An antibody Fv against a putative endonuclease from Thorsellia anophelis

The starting design was an antibody Fv that sat across a strand of its target, a putative endonuclease from Thorsellia anophelis, with the heavy chain (HC) reaching one nearby helix and the light chain (LC) another. Every structure and binding outcome described here was computed, and none was measured.

Target sequence: MIIINDSTSNPITNTDWCLYMIEDRYESIYTGITNNLTKRFLAHQKGKGAKALRGKSPLRIVYVLTELTHKKAAQLEYKIKQLPRAQKLKIILGEFNPLELI

Starting design: VH: EVQLVESGGGLVQPGGSLRLSCAASGFTFKFYIMHWVRQAPGKGLEWVAKIFNAVGTTYYADSVKGRFTISADTSKNTAYLQMNSLRAEDTAVYYCSRTEIKPSLHGMAYWGQGTLVTVSS VL: DIQMTQSPSSLSASVGDRVTITCRASQDTPISVAWYQQKPGKAPKLLIYSTTNLQSGVPSRFSGSRSGTDFTLTISSLQPEDFATYYCQQDLLWLPGTFGQGTKVEIK

Structure prediction before any mutation:
């Protein structure tokens, strides 16, 4: 079943963005942002998304932070991508709040 | 205000089917994980299933795999549990619940009132 | 699947006592645990999520911790309203949300 999650919101207060992390078959952690996780994750699974994930199925979502503006999502993505794996795991396990990075 | 209201419980014979509904309001439904949790009379909590609404990924307890299907209709802000091939041991109060949003989608912070399913001859 | 083994199954305590409840995961893998309180006839109430995070509106006498595969809920000074049944639950996004079997905290 395909879940349709497109909704119209006021662009000035738009909090339709999320930050997500994907684990690939090699247990590497990919960080991304999107305003349509359904469509973006499907693209990753089909090998039409990020180059870093191509050929590395199966993929699984291991972290999602929702209800972000595009600005906050981009700030978090930039900060989180720079973190060592051990710190990303603390975020995934809920031991560290990533909103504290911004 | 976040609200979850379960419906669809009732008396059903073994081998029968029932569909539970969880009507949700007060939040952006598509970005959350919805759970079904059951509790047999006098017994502990048993997690049944969850769905990540945004991507449609589902997970099931071994005790219900192949018999139960969780789904979500984001246009109606409603989660469902289709229960087939029901057994006496499926008799329980069924709760739907939703995760908290920050810092992550962990923990079931919001619960409905529950709906009773009784499976007996 | 990860099993969550909770101990003790019941305990008796007095108001003011320090109470600890342990939940052991069957595998030494990265996992996270939520803790719930349930009173008869009521839906469960979330106390702790992601092992150590106190849910909004929950008194600070409740805390969660981890040592290896052992997860602990602590009530630092038991209050009359804390007599209830407590459950742990594996709460990671990509895993089944398995509950422990529960711990009943009774008045001594």
């Amino acid at each position: 079943m395909i879940i349709i999650n497109d909704s119209t919101s006021n662009p000035i207060t738009n909090t339709d963005w999320c930050l997500y992390m994907i684990e690939d078959r090699y247990e590497s952690i990919y960080t991304g942002i999107t305003n349509n996780l359904t469509k973006r994750f499907l693209a990753h699974q089909k090998g039409k998304g990020a180059k870093a994930l191509r050929g590395k199925s199966p993929l699984r979502i291991v972290y999602v932070l929702t209800e972000l503006t595009h600005k906050k999502a981009a700030q978090l993505e930039y900060k989180i991508k720079q973190l060592p794996r051990a710190q990303k795991l603390k975020i995934i396990l809920g031991e560290f709040n990533p909103l504290e990075l911004i | 205000e976040v609200q979850l209201v379960e419906s669809g419980g009732g008396l059903v014979q073994p081998g029968g089917s029932l569909r539970l509904s969880c009507a949700a309001s007060g939040f952006t439904f598509k970005f959350y994980i919805m759970h079904w949790v059951r509790q047999a009379p006098g017994k502990g909590l048993e997690w049944v299933a969850k769905i990540f609404n945004a991507v449609g990924t589902t997970y099931y307890a071994d005790s219900v795999k192949g018999r139960f299907t969780i789904s979500a209709d984001t246009s109606k802000n409603t989660a469902y549990l289709q229960m087939n091939s029901l057994r006496a041991e499926d008799t329980a109060v069924y709760y739907c619940s939703r995760t908290e949003i920050k810092p992550s989608l962990h923990g079931m912070a919001y619960w409905g009132q529950g709906t009773l399913v009784t499976v007996s001859s | 699947d990860i099993q969550m083994t909770q101990s003790p199954s019941s305990l008796s305590a007095s108001v003011g006592d320090r109470v600890t409840i342990t939940c052991r995961a069957s595998q030494d893998t990265p996992i996270s645990v939520a803790w719930y309180q349930q009173k008869p006839g009521k839906a469960p109430k979330l106390l702790i999520y992601s092992t150590t995070n106190l849910q909004s509106g929950v008194p600070s006498r409740f805390s969660g911790s981890r040592s290896g595969t052992d997860f602990t809920l602590t009530i630092s000074s038991l209050q009359p309203e804390d007599f209830a049944t407590y459950y742990c639950q594996q709460d990671l996004l990509w895993l089944p949300g398995t509950f422990g079997q529960g711990t009943k905290v009774e008045i001594k």

Residues are numbered sequentially along each chain, not by an antibody scheme. The target strand from Arg60 to Leu65 was covered by HC Phe52, HC Pro103 through Leu105, and LC Leu93 and Trp94. HC Ala54 and Val55 lay against the helix carrying target Leu37 and Phe41, while LC Pro30 and Leu92 met target Leu93 on the other helix. Each mutant was built from, and compared with, the best design up to that point, called the reference.

1. When HC P103D was modeled, the complex was destabilized. The proline, in CDR-H3, had rested against target Asn97 and hydrogen-bonded through its backbone to target Tyr63. The mutant could not be placed reliably, so its contacts are unknown, but a carboxylate may have been costly to strip of water here.

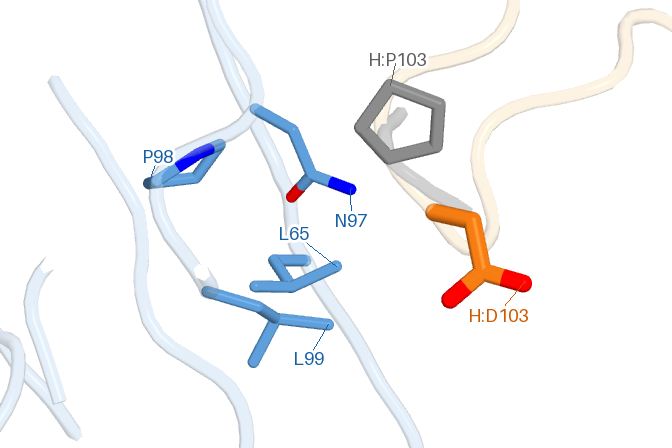
HC P103D near target Leu65, Asn97, Pro98 and Leu99, with the old side chain gray, the new one orange and the target residues blue. Each close-up shows one of several predicted models, with close polar atoms joined by dashes; the text follows the consensus of the predictions, so the two can differ.

2. Modeled next was HC V55T with HC I101L, which appeared to leave binding about unchanged. Thr55 kept the valine's contacts with target Leu37 and Phe41 but not Ile61. Where Ile101 had only grazed the surface, Leu101 packed against target Val64 and Thr66 and formed a main-chain hydrogen bond with the latter. Losses elsewhere along the strand may have offset these gains, and neither mutation was kept.

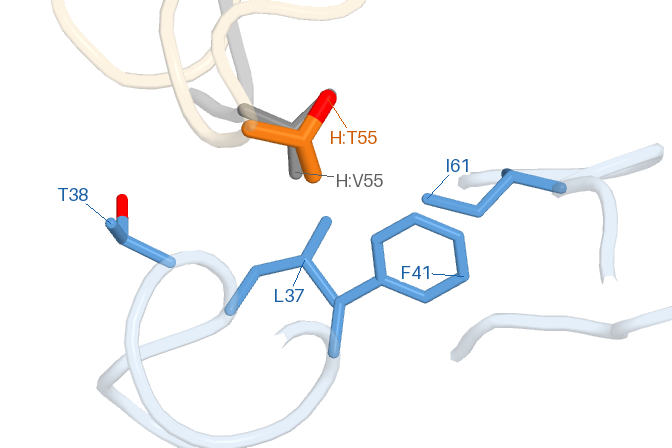
HC V55T beside target Leu37, Thr38, Phe41 and Ile61.

3. The prediction for HC I101F with HC L105V was an interface about as strong as before. The larger Phe101 reached target Val64 and Thr66, while the shorter Val105 gave up the leucine's hold on Val64, and contacts with target Ile61, Tyr63 and Gly94 lapsed elsewhere. It looked like an even trade, and the starting design remained the reference.

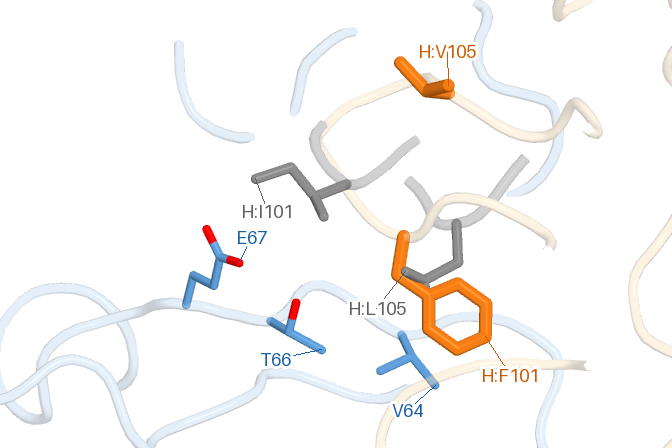
HC I101F and L105V with target Val64, Thr66 and Glu67.

4. With HC P103S and HC L105P, predicted binding was greatly improved. The Fv shifted, and position 105 moved from target Val64 to Leu93 and Gly94. Ser103 only brushed the strand, without the proline's bond to target Tyr63, but HC Ile101 now packed against target Val64 and bonded through its backbone to Thr66, and HC Phe29 reached target Glu67. Other contacts with target Tyr63 and Gly94 were lost. Relocating the proline probably favored a better-fitting loop shape, though neither mutation was tested alone. This mutant became the reference.

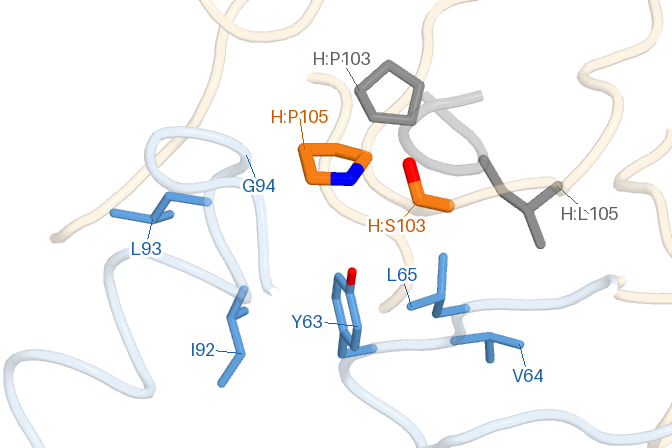
HC P103S and L105P near target Tyr63 to Leu65 and Ile92 to Gly94, with the old binder superposed on the new pose.

5. The mutant carrying HC F29L and HC S104T was expected to bind worse. Leu29 lost the ring's contact with target Glu67. Thr104 kept the main-chain pairing with target Val64 but not the serine's side-chain hydrogen bond, and HC Ile101 let go of target Val64 and Thr66. The added methyl may have disturbed a close-fitting loop, but the two effects could not be separated. Both mutations were dropped.

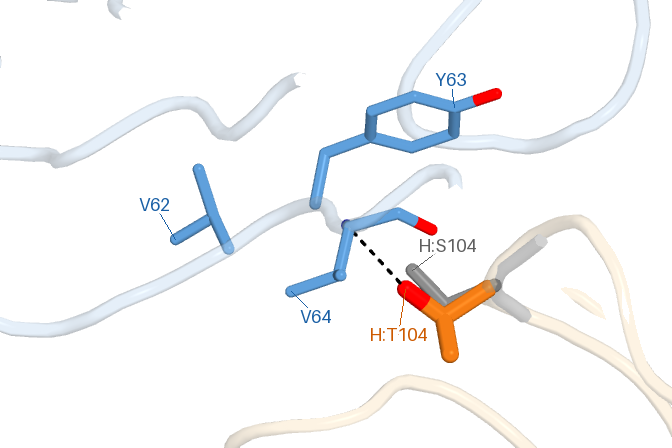
HC S104T alongside target Val62, Tyr63 and Val64.

6. When HC F31R and HC A54M were modeled, the complex was less stable. Arg31 exchanged the phenylalanine's packing against target Leu37 for a salt bridge to target Asp16, while Met54 merely repeated the alanine's contacts. HC Phe29 left target Glu67, and HC Lys102 lost a bond to target Thr66. Solvent weakens salt bridges, and this one perhaps could not repay the lost packing. The reference stood.

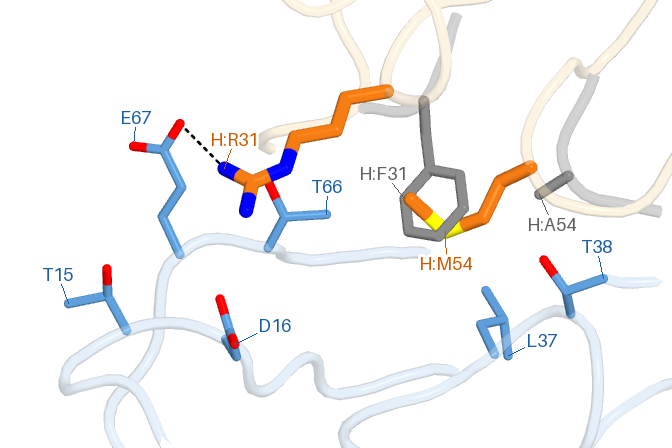
HC F31R and A54M with target Asp16, Leu37, Thr38, Thr66 and Glu67.

7. The next model combined LC N53H and LC L93N, and binding appeared severely impaired. LC Asn53 had only skimmed target Gly94, whereas LC Leu93 had packed against target Ile61. No dependable pose emerged. A polar amide facing the hydrophobic strand was a plausible cause, although the histidine could have contributed, and the pair was discarded.

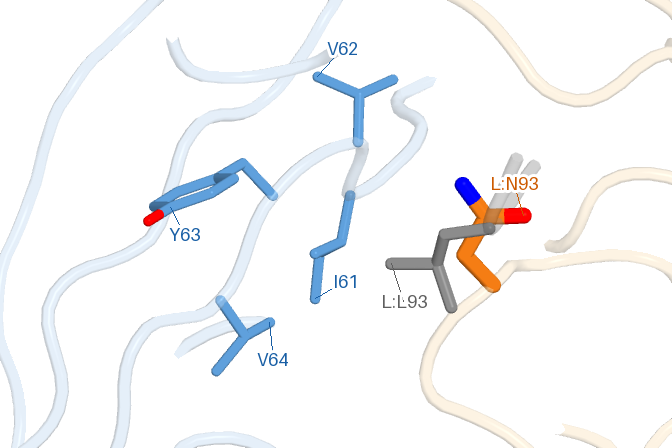
LC L93N facing target Ile61 to Val64.

8. By prediction, LC N53R with LC L92Y weakened the interface. Locally both looked attractive: Arg53 turned a glancing contact into a hydrogen bond to the backbone of target Gly94, and Tyr92 kept target Leu93 while adding packing and a hydrogen bond at target Ile92. But the Fv moved, breaking the salt bridge from LC Arg66 to target Glu95 and HC contacts with target Thr66 and Glu67. Those losses seem to have outweighed the gains, and the reference was retained.

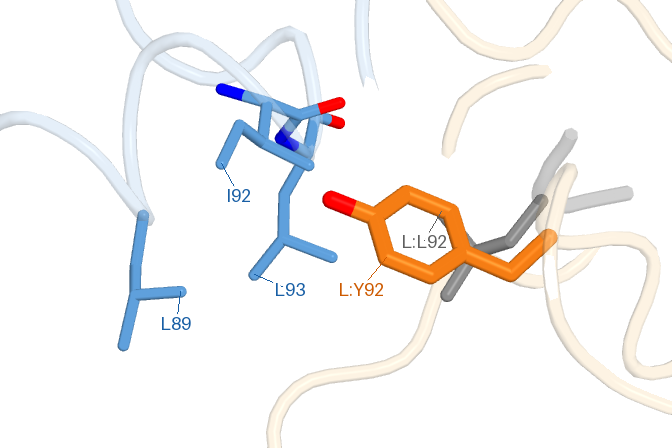
LC L92Y against target Leu89, Ile92 and Leu93.

9. Under LC L93V, computed binding was badly impaired. The valine touched target Val62 instead of Ile61. Although HC Tyr32 gained a bond to target Glu67, HC Phe29, Ile101 and Pro105 each lost a contact. This single mutation, which was not kept, suggested that hydrophobicity was not enough and that the leucine's reach helped seat the whole Fv.

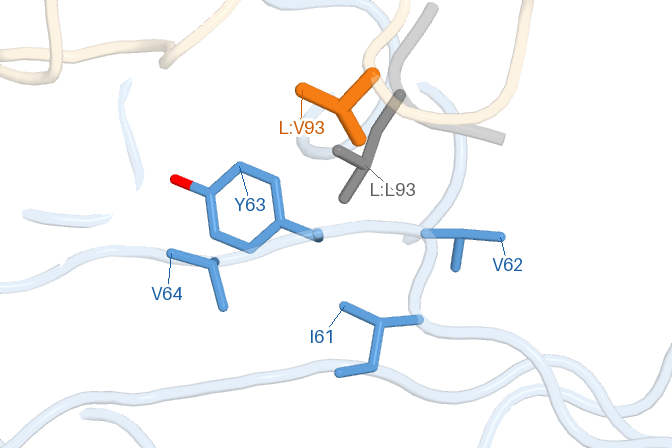
LC L93V beside target Ile61 to Val64.

10. The HC F31Y mutant was predicted to bind better. The ring still packed against target Leu37, and the tyrosine added a hydrogen bond to that residue's backbone. Gaining a polar anchor while keeping the aromatic contact probably explained the improvement, even though HC Val55 slipped off target Ile61. This became the reference.

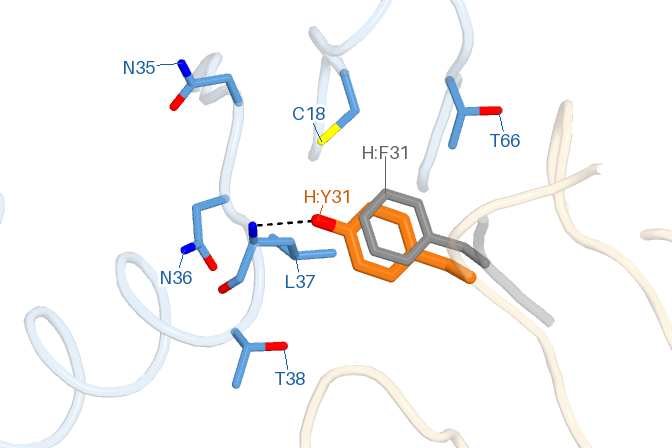
HC F31Y near target Asn35, Asn36, Leu37 and Thr38.

11. When LC S32D and LC W94Y were modeled, the complex was strongly destabilized and had no well-defined arrangement. Trp94 had spanned target Arg60, Val62 and Ile92, and Ser32 had lain at the edge of target Leu93. A smaller ring, a charge beside that leucine, or both could have been responsible. Neither was carried forward.

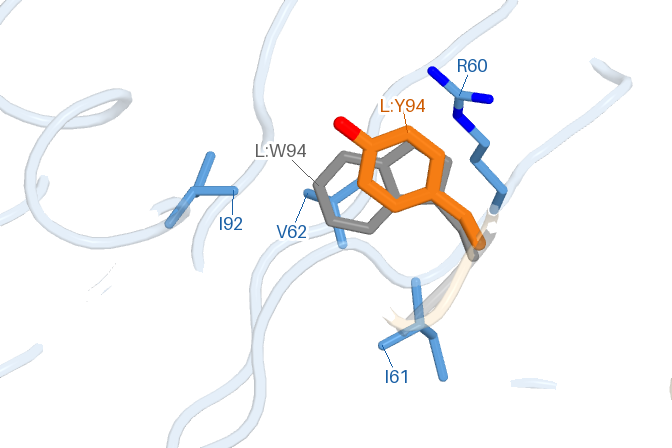
LC W94Y superposed on the earlier design's pose, with target Arg60, Ile61, Val62 and Ile92.

12. Modeled on its own, HC K102D appeared to impair binding sharply. The lysine had made two hydrogen bonds from its backbone to target Thr66 and a salt bridge with target Glu67. The mutant's position was uncertain, but reversing the charge presumably replaced attraction with repulsion. The lysine stayed.

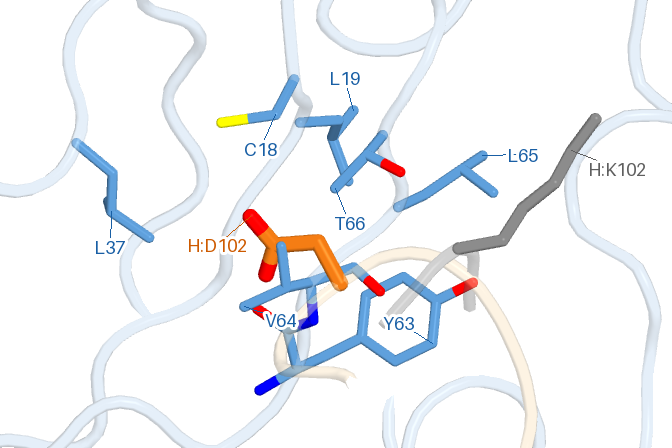
HC K102D superposed on the earlier design's pose, with target Leu37 and Tyr63 to Thr66.

13. The prediction was that HC F29G with HC P105S left interface strength about the same. Gly29 no longer reached target Glu67, nor Ser105 target Leu93 and Gly94, and HC Ser104 lost its bonds to target Val64. In return, HC Lys102 packed against target Glu67 and HC Ser104 against target Tyr63. The contacts do not readily explain why the cost was so small. The reference was unchanged.

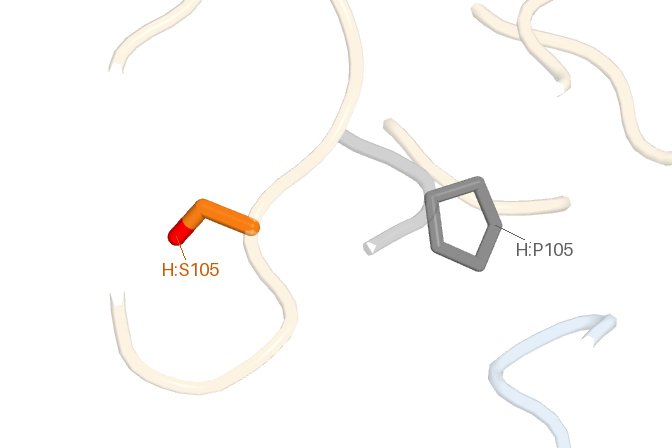
HC P105S with the old binder superposed on the new pose and no target residue near enough to be drawn.

14. With LC L92T and LC L93S, predicted binding was much poorer. The two leucines had packed against target Leu93 and Ile61 respectively, and their small polar replacements hardly reached the surface. The Fv shifted, and distant CDR-H1 lost its hydrogen bonds to target Asn35 and Leu37, again suggesting that CDR-L3 helped position both chains. Both leucines were retained.

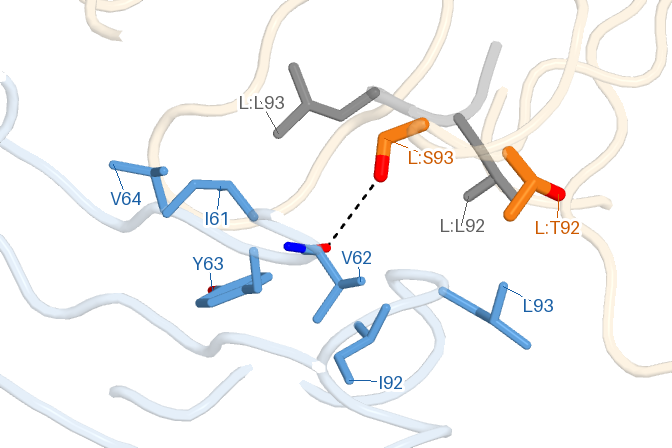
LC L92T and L93S with target Ile61 to Val64, Ile92 and Leu93.

15. The mutant with HC A54E and HC V55W was expected to bind far worse. Ala54 had sat against target Leu37 with its backbone bonded to Thr38, and Val55 against target Phe41. No trustworthy placement was found, perhaps because so close an approach to the helix could not accommodate a charge together with a bulky indole. The pair was dropped.

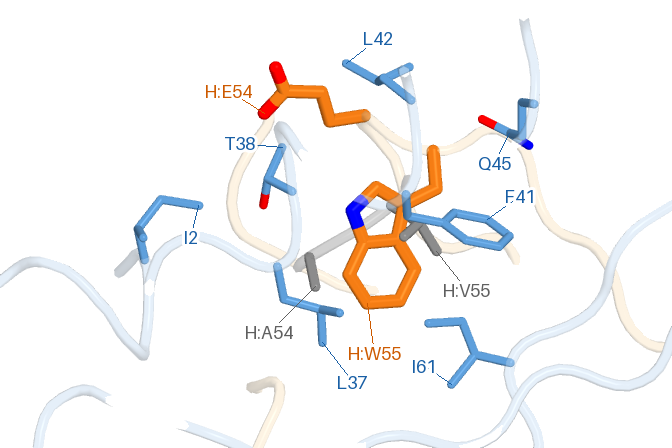
HC A54E and V55W by target Leu37, Thr38, Phe41, Leu42 and Ile61.

16. When LC T29K and LC P30Y were modeled, the complex was stabilized. Thr29 had made no lasting contact, whereas Lys29 formed a salt bridge with target Glu27. Tyr30 replaced the proline's packing against target Leu93 with hydrogen bonds to target Glu23 and Arg85. The longer side chains apparently extended CDR-L1 onto a charged patch without costing contacts elsewhere, and they entered the reference together.

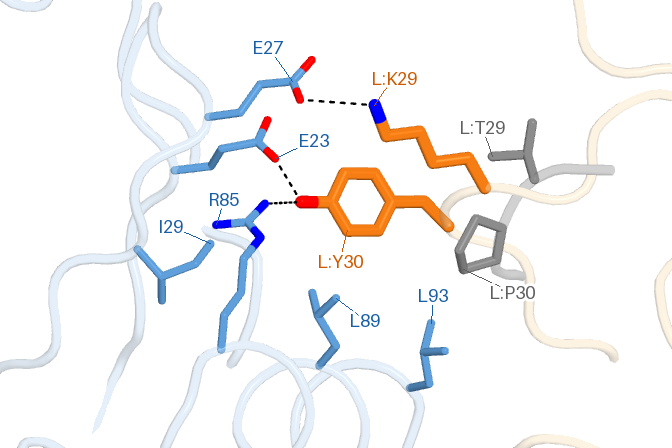
LC T29K and P30Y with target Glu23, Glu27, Arg85 and Leu93.

17. Modeled here was LC S32E with LC W94M, which appeared to damage binding severely. Ser32 had scarcely met target Leu93, while the indole had covered target Arg60, Val62 and Ile92. The mutant had no reliable pose and was not kept. As in mutant 11, an acid was added while the tryptophan was removed, so the blame could not be divided.

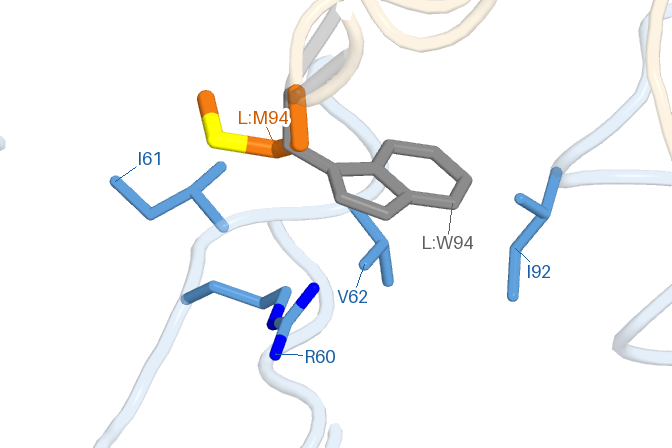
LC W94M superposed on the earlier design's pose, with target Arg60, Ile61, Val62 and Ile92.

The best design was mutant 16, carrying HC F31Y, P103S and L105P with LC T29K and P30Y. Its interface was confidently modeled, and it was predicted to bind far better than the starting design.

Final design: VH: EVQLVESGGGLVQPGGSLRLSCAASGFTFKYYIMHWVRQAPGKGLEWVAKIFNAVGTTYYADSVKGRFTISADTSKNTAYLQMNSLRAEDTAVYYCSRTEIKSSPHGMAYWGQGTLVTVSS VL: DIQMTQSPSSLSASVGDRVTITCRASQDKYISVAWYQQKPGKAPKLLIYSTTNLQSGVPSRFSGSRSGTDFTLTISSLQPEDFATYYCQQDLLWLPGTFGQGTKVEIK

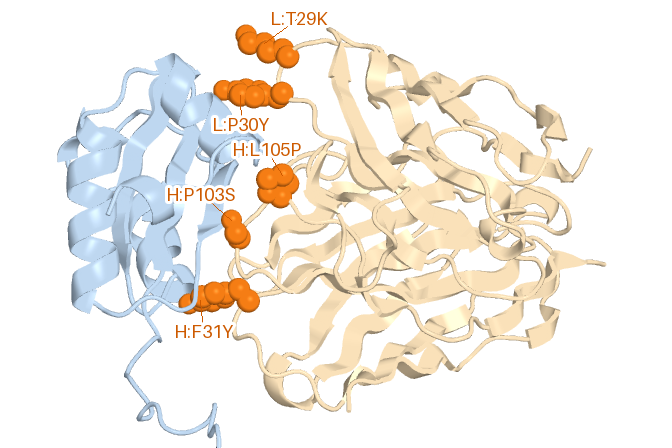
The whole final complex, with the target pale blue, the binder pale orange and the side chains that differ from the start as orange spheres.

Against this target, the predictions favor a CDR-H3 that pairs its backbone with target Val64 and Thr66, supported by hydrophobic packing from CDR-L3. In the HC loop they favor lysine at 102 and the combination of serine at 103 with proline at 105, although that proline was replaceable in one double mutant. Leucine at LC 93, against target Ile61, was the clearest hydrophobic preference, and LC Leu92 and Trp94 are best kept too, on the evidence of double mutants. At the helix carrying target Leu37, the predictions favor tyrosine at HC 31 and small residues at HC 54 and 55, and at the charged patch, lysine and tyrosine together at LC 29 and 30. They disfavor aspartate at HC 102 or 103, shorter or polar residues at LC 93, an acid at LC 32 combined with loss of LC Trp94, and new local contacts that come at the expense of the HC's hold on the target.